Client: The target is a DUF4352 domain-containing protein from Streptomyces.

Target sequence: MHNRSIRRTRRTAAALLCAAGLALGATACNEDTAQDAGSSESPAKDKKPTAPASKGSDTGNNGGSGSDQDSGGTGGTDDKAVDADANKTIPLGQKSALTYKRSKKVATLEVAAQSVAKGSQADLSGLRLESEAKSLQPYYVTMTFKNIGDNSLKYPFLNTPTSLRDGKGNGAKTLITSDDAVKSCPGKDPDDFGPGANATICKIFLLPKGETPSVVYYTGDFDKGPVYWKATKD

Starting nanobody sequence: EVQLVESGGGLVQAGGSLRLFCAASGFTLSNADVAWLRQAPGKRREWVALILPGIGINYADSVKDRFTISRDNAKNTVSLQMNSLKPEDTAIYFCARIDDSNNLLWGQGTQVTVSS

Structure prediction before any mutation:
């Protein structure tokens, strides 16, 4: 009996490593249209910590400087330390301040997984899906973003780093579509995302029927690790 | 080195056709999620066509029925056949691989110019 030594189905967070100085401008997704080559492979570092499901997420919440109390009113100094929730699991809907870094563009964002909703294959009828994908259960993850720093992002892919995992640790397949192709799950990133801007962006995931979402996670800066949200309210 | 390289761009008159190729080196495209995106001057980079193993193929509405994405595993390439080209299809076209964490590996892009 030959062991099937190698196969890899996409799935579980296999980190992609594109280490290597790119000779040409492997361009970023879309900041300023300049080539920014430097960061297109910065992902890499935090591969596996994918579901510390039981971590007490409120440990980093509201903690520390997070309660500088709004009585100060000093714009920008909100009540939480940036990246305090890195590698932690927090309740669904809870906001997290994190570093967003792609290429040479860096911003400070407040991000939340707002909801995980069960979708319908009927919503996907305008897409050309293979038979296997038609048997899967769609889930719509709605993310919210606010730029709480001083740097603007132009044409960012804010929601691309969002991922979903089921209760067994398996990654959900992402159904990537053109902007707004599925009206029940509008996924367009903003063109300009400057200080104070807000965005609400949906992303479609597919799981086998019978599997349920467990965590959503978002990696703003791969050097810092993802933030995880429970996929359901407790 | 891990790279994606696009080719096949050029100047073509409206109504014409072009075929773009995306070649990978240092890794395989078989069973990879691959997309073509494009960026017109002064606009955001937008998704054009996606080939997602186990899920299917989808297209932006603006290119549906005119563009066809396909994969050749033996040559380790993904291609984009573009028919009935319009001036608004003028852009730099990029190939991207999407990994299991939804990170993108980009090619350098190839220019497509459609003259009226």
């Amino acid at each position: 009996m030959h062991n099937r030594s190698i196969r890899r189905t996409r799935r579980t967070a296999a980190a992609l490593l594109c280490a290597a100085g790119l000779a040409l401008g492997a361009t970023a997704c879309n900041e300023d249209t300049a080539q920014d080559a430097g960061s297109s492979e910065s992902p890499a570092k935090d591969k596996k910590p994918t579901a510390p499901a039981s971590k007490g997420s409120d440990t980093g919440n509201n903690g520390g400087s997070g309660s500088d109390q709004d009585s100060g009113g000093t714009g920008g100094t909100d009540d939480k330390a940036v990246d305090a929730d890195a590698n932690k699991t927090i309740p669904l809907g809870q906001k997290s301040a994190l570093t967003y870094k792609r290429s040479k563009k860096v911003a400070t964002l407040e991000v939340a997984a707002q909801s995980v909703a069960k979708g319908s294959q009927a919503d996907l009828s305008g897409l050309r899906l293979e038979s296997e994908a038609k048997s899967l259960q769609p889930y719509y993850v709605t993310m919210t973003f606010k730029n709480i720093g001083d740097n603007s992002l132009k044409y960012p892919f804010l929601n691309t780093p969002t991922s979903l995992r089921d209760g067994k640790g398996n990654g959900a397949k992402t159904l990537i579509t053109s902007d707004d192709a599925v009206k029940s799950c509008p996924g367009k990133d903003p063109d300009d995302f400057g200080p104070g801007a807000n965005a609400t962006i949906c992303k479609i995931f597919l799981l086998p029927k019978g599997e349920t979402p467990s965590v959503v996670y978002y990696t703003g800066d791969f050097d810092k690790g993802p933030v995880y949200w429970k996929a359901t309210k407790d | 080195e891990v790279q994606l390289v696009e080719s096949g761009g050029g100047l073509v008159q409206a109504g014409g056709s072009l075929r773009l190729f995306c070649a990978a080196s240092g890794f395989t495209l078989s069973n990879a999620d691959v997309a073509w995106l494009r960026q017109a001057p002064g606009k955001r980079r937008e998704w054009v066509a996606l080939i997602l193993p186990g899920i299917g193929i989808n297209y932006a509405d603006s290119v549906k029925d005119r563009f066809t994405i396909s994969r050749d595993n033996a040559k380790n390439t993904v291609s984009l056949q573009m028919n009935s080209l319009k001036p608004e299809d003028t852009a730099i076209y990029f190939c991207a691989r999407i990994d299991d964490s939804n990170n993108l590996l980009w090619g350098q892009g190839t220019q497509v110019t459609v003259s009226s």

Consultant: The structures and outcomes here all come from computer prediction, not from laboratory measurement.

Client: The first trial is D33N in the binder's CDR1, numbering sequentially along the chain. What happens?

Consultant: D33 has no consistent contact with the target. The mutation is predicted to be tolerated, making no real difference. The binder shifts, but N33 finds no steady partner either, so the charge here seems to matter little. The starting design remains the parent, the design on which the next mutation is made.

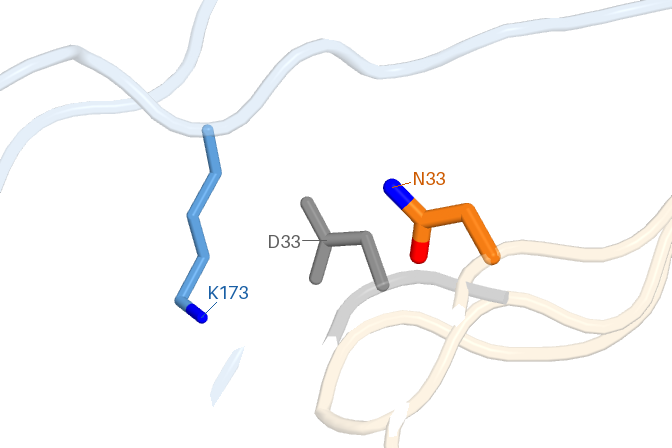
D33N is shown near target K173, with the old side chain gray, the new one orange and the target blue. The close-ups each come from a single predicted structure, whose polar contacts are dashed; the description keeps to bonds found in a majority of the models.

Client: What about N103K in CDR3?

Consultant: N103 rests against target F222. Lysine is predicted to be strongly advantageous, and this design becomes the parent. K103 lies against the same ring in a shifted pose. Its longer chain and positive charge may suit an aromatic neighbor, though the contacts alone do not explain so large a gain.

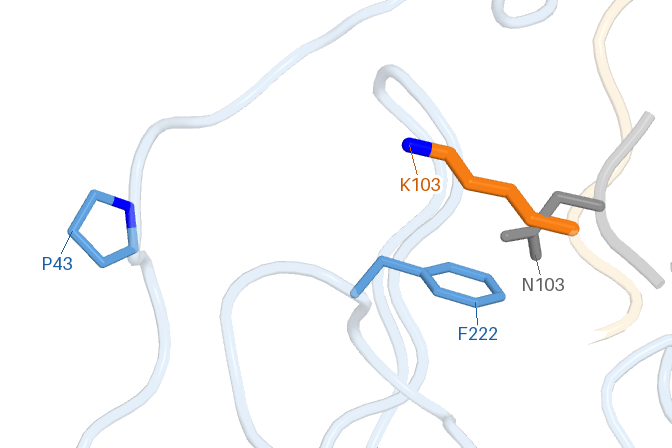
N103K is shown with target P43 and F222.

Client: And L104Y, next door in CDR3?

Consultant: L104 sits against target F157 and T160. The change is predicted to be severely damaging, so the parent stays. Y104 keeps T160 but loses F157, and as the pose shifts, binder I55 parts from target L175 and binder N102 from target P161. The larger ring probably cannot fit without disturbing other contacts.

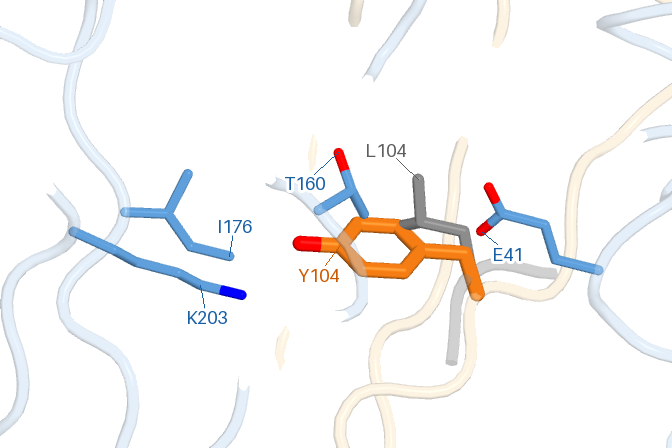
L104Y is shown with target T160, I176 and K203, the old binder overlaid on the new pose.

Client: How does N58V in CDR2 fare?

Consultant: N58 only grazes target L127 and I176. Valine is predicted to be advantageous, making N58V+N103K the parent. V58 lightly brushes target L175, I176 and T177. The pose shifts, and binder R44 stops resting on target D189 and approaches the like-charged K188. A compact nonpolar side chain may suit the largely hydrophobic patch around I176 better than an amide.

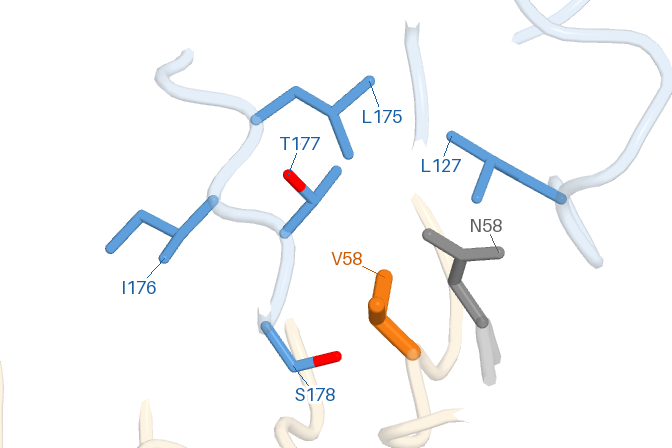
N58V appears among target L127, L175, I176 and T177.

Client: What does G56P do in the same loop?

Consultant: G56 makes slight contact with target R128 and E130. Proline is predicted to be highly damaging and is not kept. The variant cannot be placed reliably on the target. Proline restricts the backbone, which might distort the neighboring binder I55, whose main chain hydrogen bonds with that of E130.

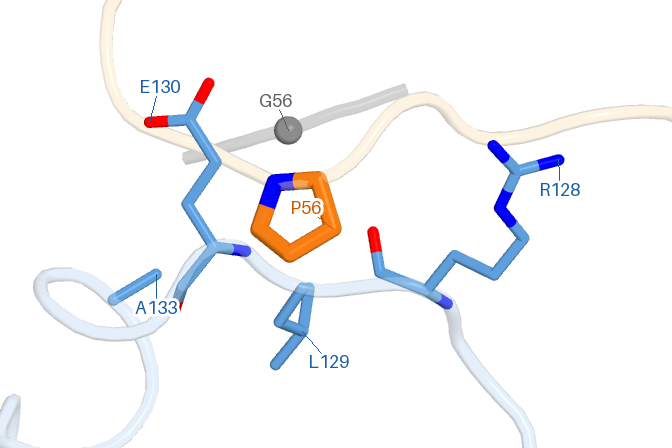
G56P is overlaid on the parent's pose beside target R128, L129 and E130.

Client: How about N102L in CDR3?

Consultant: N102 lies against target P161 and hydrogen bonds to S163, T174 and the backbone of T162. The prediction is that leucine is very damaging, and the parent keeps asparagine. No dependable binding arrangement emerges. Leucine is similar in size, but its side chain cannot hydrogen bond, so it likely leaves this polar site unsatisfied.

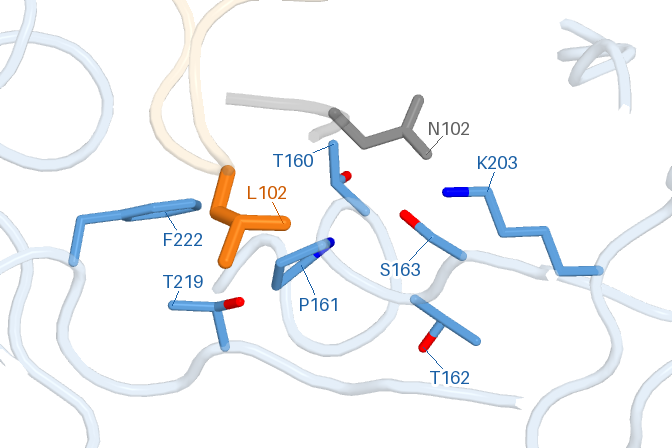
N102L is overlaid on the parent's pose near target P161, T162 and S163.

Client: And N102D?

Consultant: This replaces the same amide, at target P161, T162, S163 and T174, with a carboxylate of nearly identical shape. It too is predicted to be severely damaging and is dropped. The binder's placement is again uncertain. Aspartate adds a charge and lacks the amide's donor group, which suggests that the site needs a neutral hydrogen bond donor.

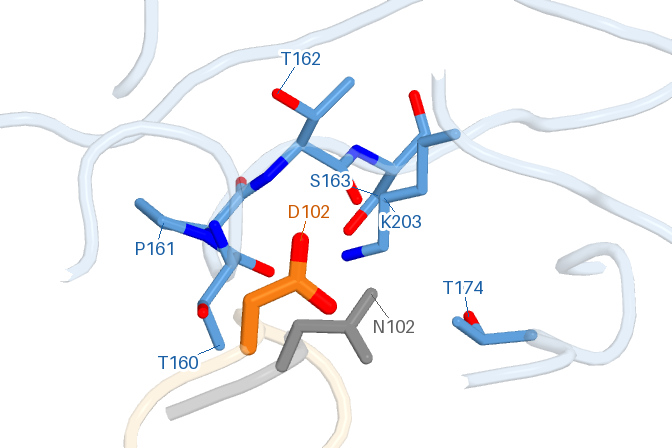
N102D is overlaid on the parent's pose near target T162, S163 and T174.

Client: What comes of L104S in CDR3?

Consultant: In the present parent, L104 leans on target T160. Serine is predicted to be strongly damaging, so leucine stays. There is no trustworthy pose from which to read new contacts. With both a small polar residue and a bulky tyrosine faring poorly, the position appears to favor a medium-sized hydrophobic side chain.

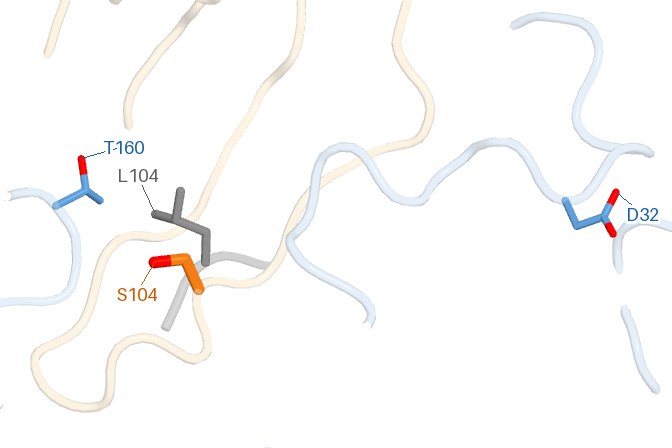
L104S is shown with target D32 and T160.

Client: Back in CDR2, what about V58Y?

Consultant: V58 is in light contact with target L175, I176 and T177. This mutation is predicted to be highly damaging, and the parent is unchanged. Y58 presses against target L127, L129, L175 and T177, but the binder adopts a different pose. The ring may be too large for the original arrangement, so closer local packing need not mean a better interface.

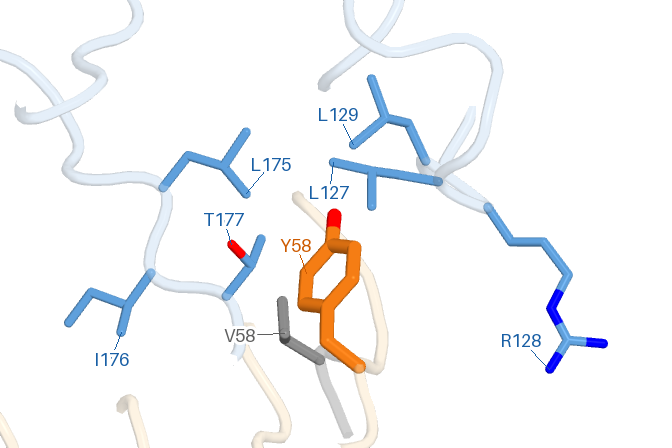
V58Y appears among target L127, L129, L175 and T177.

Client: What is the prediction for G56K in CDR2?

Consultant: G56 just skims target R128 and E130. Lysine is predicted to be very damaging, and glycine is retained. The variant has no reliable placement, so nothing supports a salt bridge to E130. Taken with proline, this suggests that the loop needs either glycine's backbone freedom or its lack of a side chain.

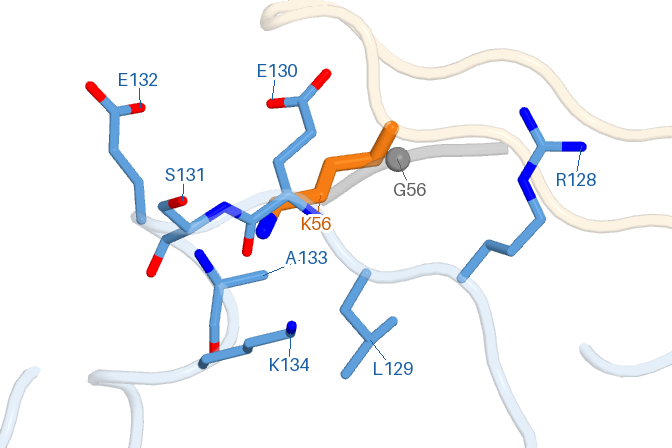
G56K is overlaid on the parent's pose beside target R128, E130 and E132.

Client: And V58D in that loop?

Consultant: It removes the valine that brushes target L175, I176 and T177. Aspartate is predicted to be severely damaging and is not carried forward. D58 hydrogen bonds to the side chain and backbone of target S178, with the binder docked differently. A charge probably sits badly against the hydrophobic patch. Of the residues tried here, only valine is both compact and nonpolar.

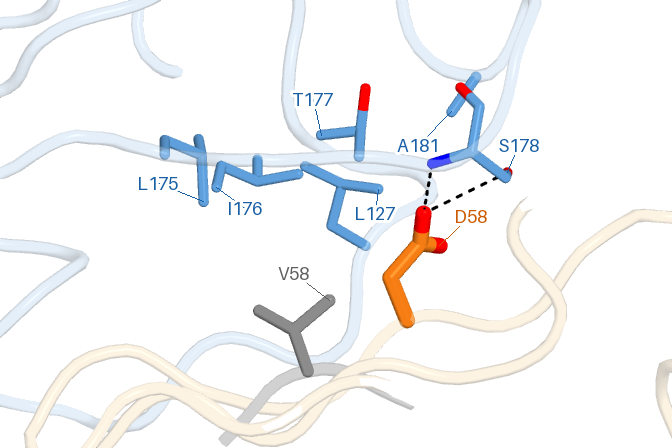
V58D is shown with target L175, I176, T177 and S178.

Client: How does I55L, also in CDR2, turn out?

Consultant: I55 forms a main-chain hydrogen bond with the backbone of target E130 and nestles against A133, K173, L175 and L206. Leucine is predicted to be strongly damaging, so the parent keeps isoleucine. No convincing pose is found. The mutation only moves a branch, so isoleucine's exact shape, or its preference for an extended backbone, may be what matters.

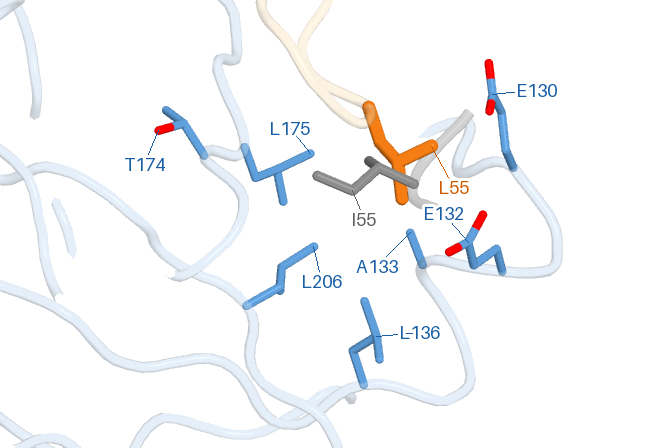
I55L is overlaid on the parent's pose among target E130, A133, L175 and L206.

Client: What happens with S101D in CDR3?

Consultant: S101 makes only glancing contact with target P161, S163, Y217 and F222. Aspartate is predicted to be advantageous, and N58V+S101D+N103K becomes the parent. In a shifted pose, D101 forms a salt bridge with target R165, both rests against and hydrogen bonds to Y217, and hydrogen bonds through its backbone to S163. The gain plausibly comes from placing a carboxylate where a positive charge and a hydroxyl can receive it.

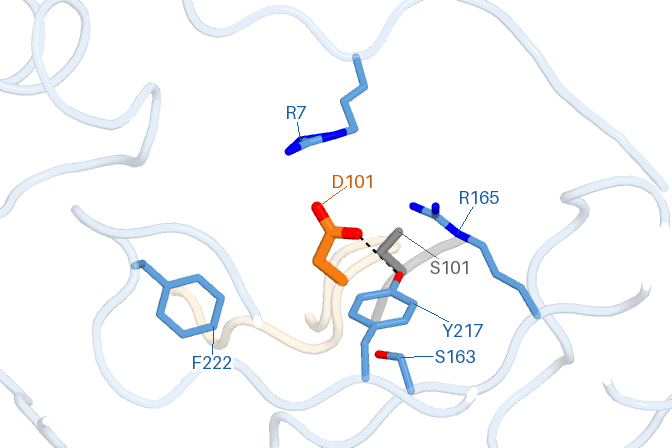
S101D is shown with target S163, R165, Y217 and F222.

Client: What about P53Y in CDR2?

Consultant: The backbone of P53 hydrogen bonds to target K173. Tyrosine is predicted to be tolerated, about level with the parent, which stays as it is. The pose shifts and Y53 only grazes K173. The ring seems to find room without a useful partner, and that hydrogen bond appears dispensable.

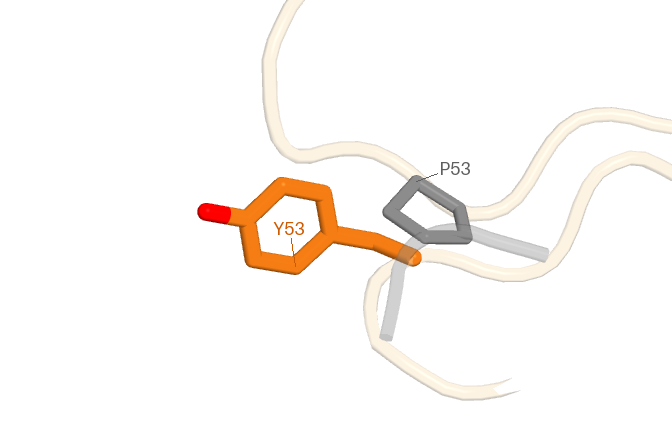
P53Y is shown with no target residue near enough to draw.

Client: And D99W in CDR3?

Consultant: D99 has no stable contact with the target. Tryptophan is predicted to be highly damaging and is not adopted. W99 has no steady partner either, but the pose shifts. Binder G54 and I57 gain backbone hydrogen bonds to target E130 and R128 respectively, binder I55 gains contact with target A133, and binder R44 moves away from target K188. Meanwhile, binder D101 loses its salt bridge to R165 and its backbone bond to S163. The mutation may reshape CDR3, costing more there than it gains elsewhere.

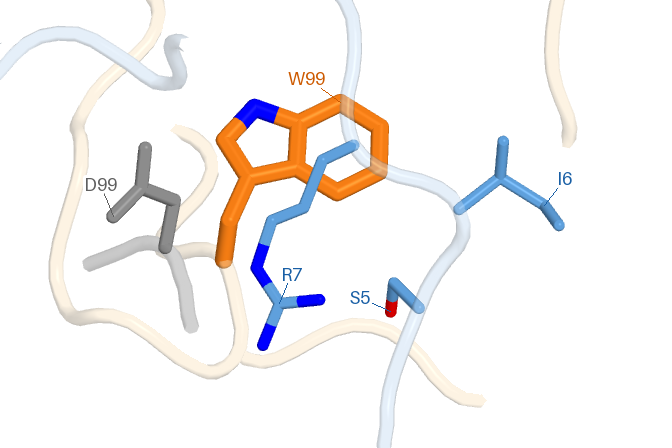
D99W is shown with target S5, I6 and R7.

Client: Which design is best overall?

Consultant: It is N58V+S101D+N103K, a combination predicted to be strongly advantageous over the start, with a confidently modelled interface.

Final sequence: EVQLVESGGGLVQAGGSLRLFCAASGFTLSNADVAWLRQAPGKRREWVALILPGIGIVYADSVKDRFTISRDNAKNTVSLQMNSLKPEDTAIYFCARIDDDNKLLWGQGTQVTVSS

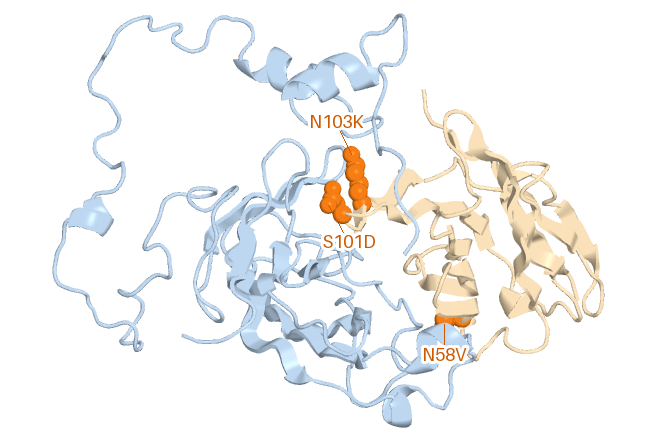
The final complex is shown with the target pale blue, the binder pale orange and the side chains of N58V+S101D+N103K as orange spheres.

Client: So what does this target want from a binder?

Consultant: In CDR3, the predictions favor aspartate at 101 facing target R165 and Y217, and asparagine at 102 bonding to target T162, S163 and T174. They also favor lysine at 103 against target F222 and leucine at 104 against target T160. In CDR2, they favor isoleucine at 55 against target K173, L175 and L206, glycine at 56, and a compact nonpolar residue such as valine at 58.

Other modelled contacts are untested by mutation. Binder L37, R45, W47 and W106 gather around target F157, and binder W47, L50 and I98 meet target I176. Binder G42 and R44 engage target Y155, with R44 also forming a salt bridge to target D191.

Positions 33 and 53 accept the substitutions tried, without benefit. The predictions argue against leucine at 55, proline or lysine at 56, a large ring or negative charge at 58, tryptophan at 99, loss of the amide at 102, and serine or tyrosine at 104. They favor preserving the residues that already fit closely at 55, 102 and 104, while matching loosely engaged positions such as 58 and 101 to the chemistry of the nearby target surface.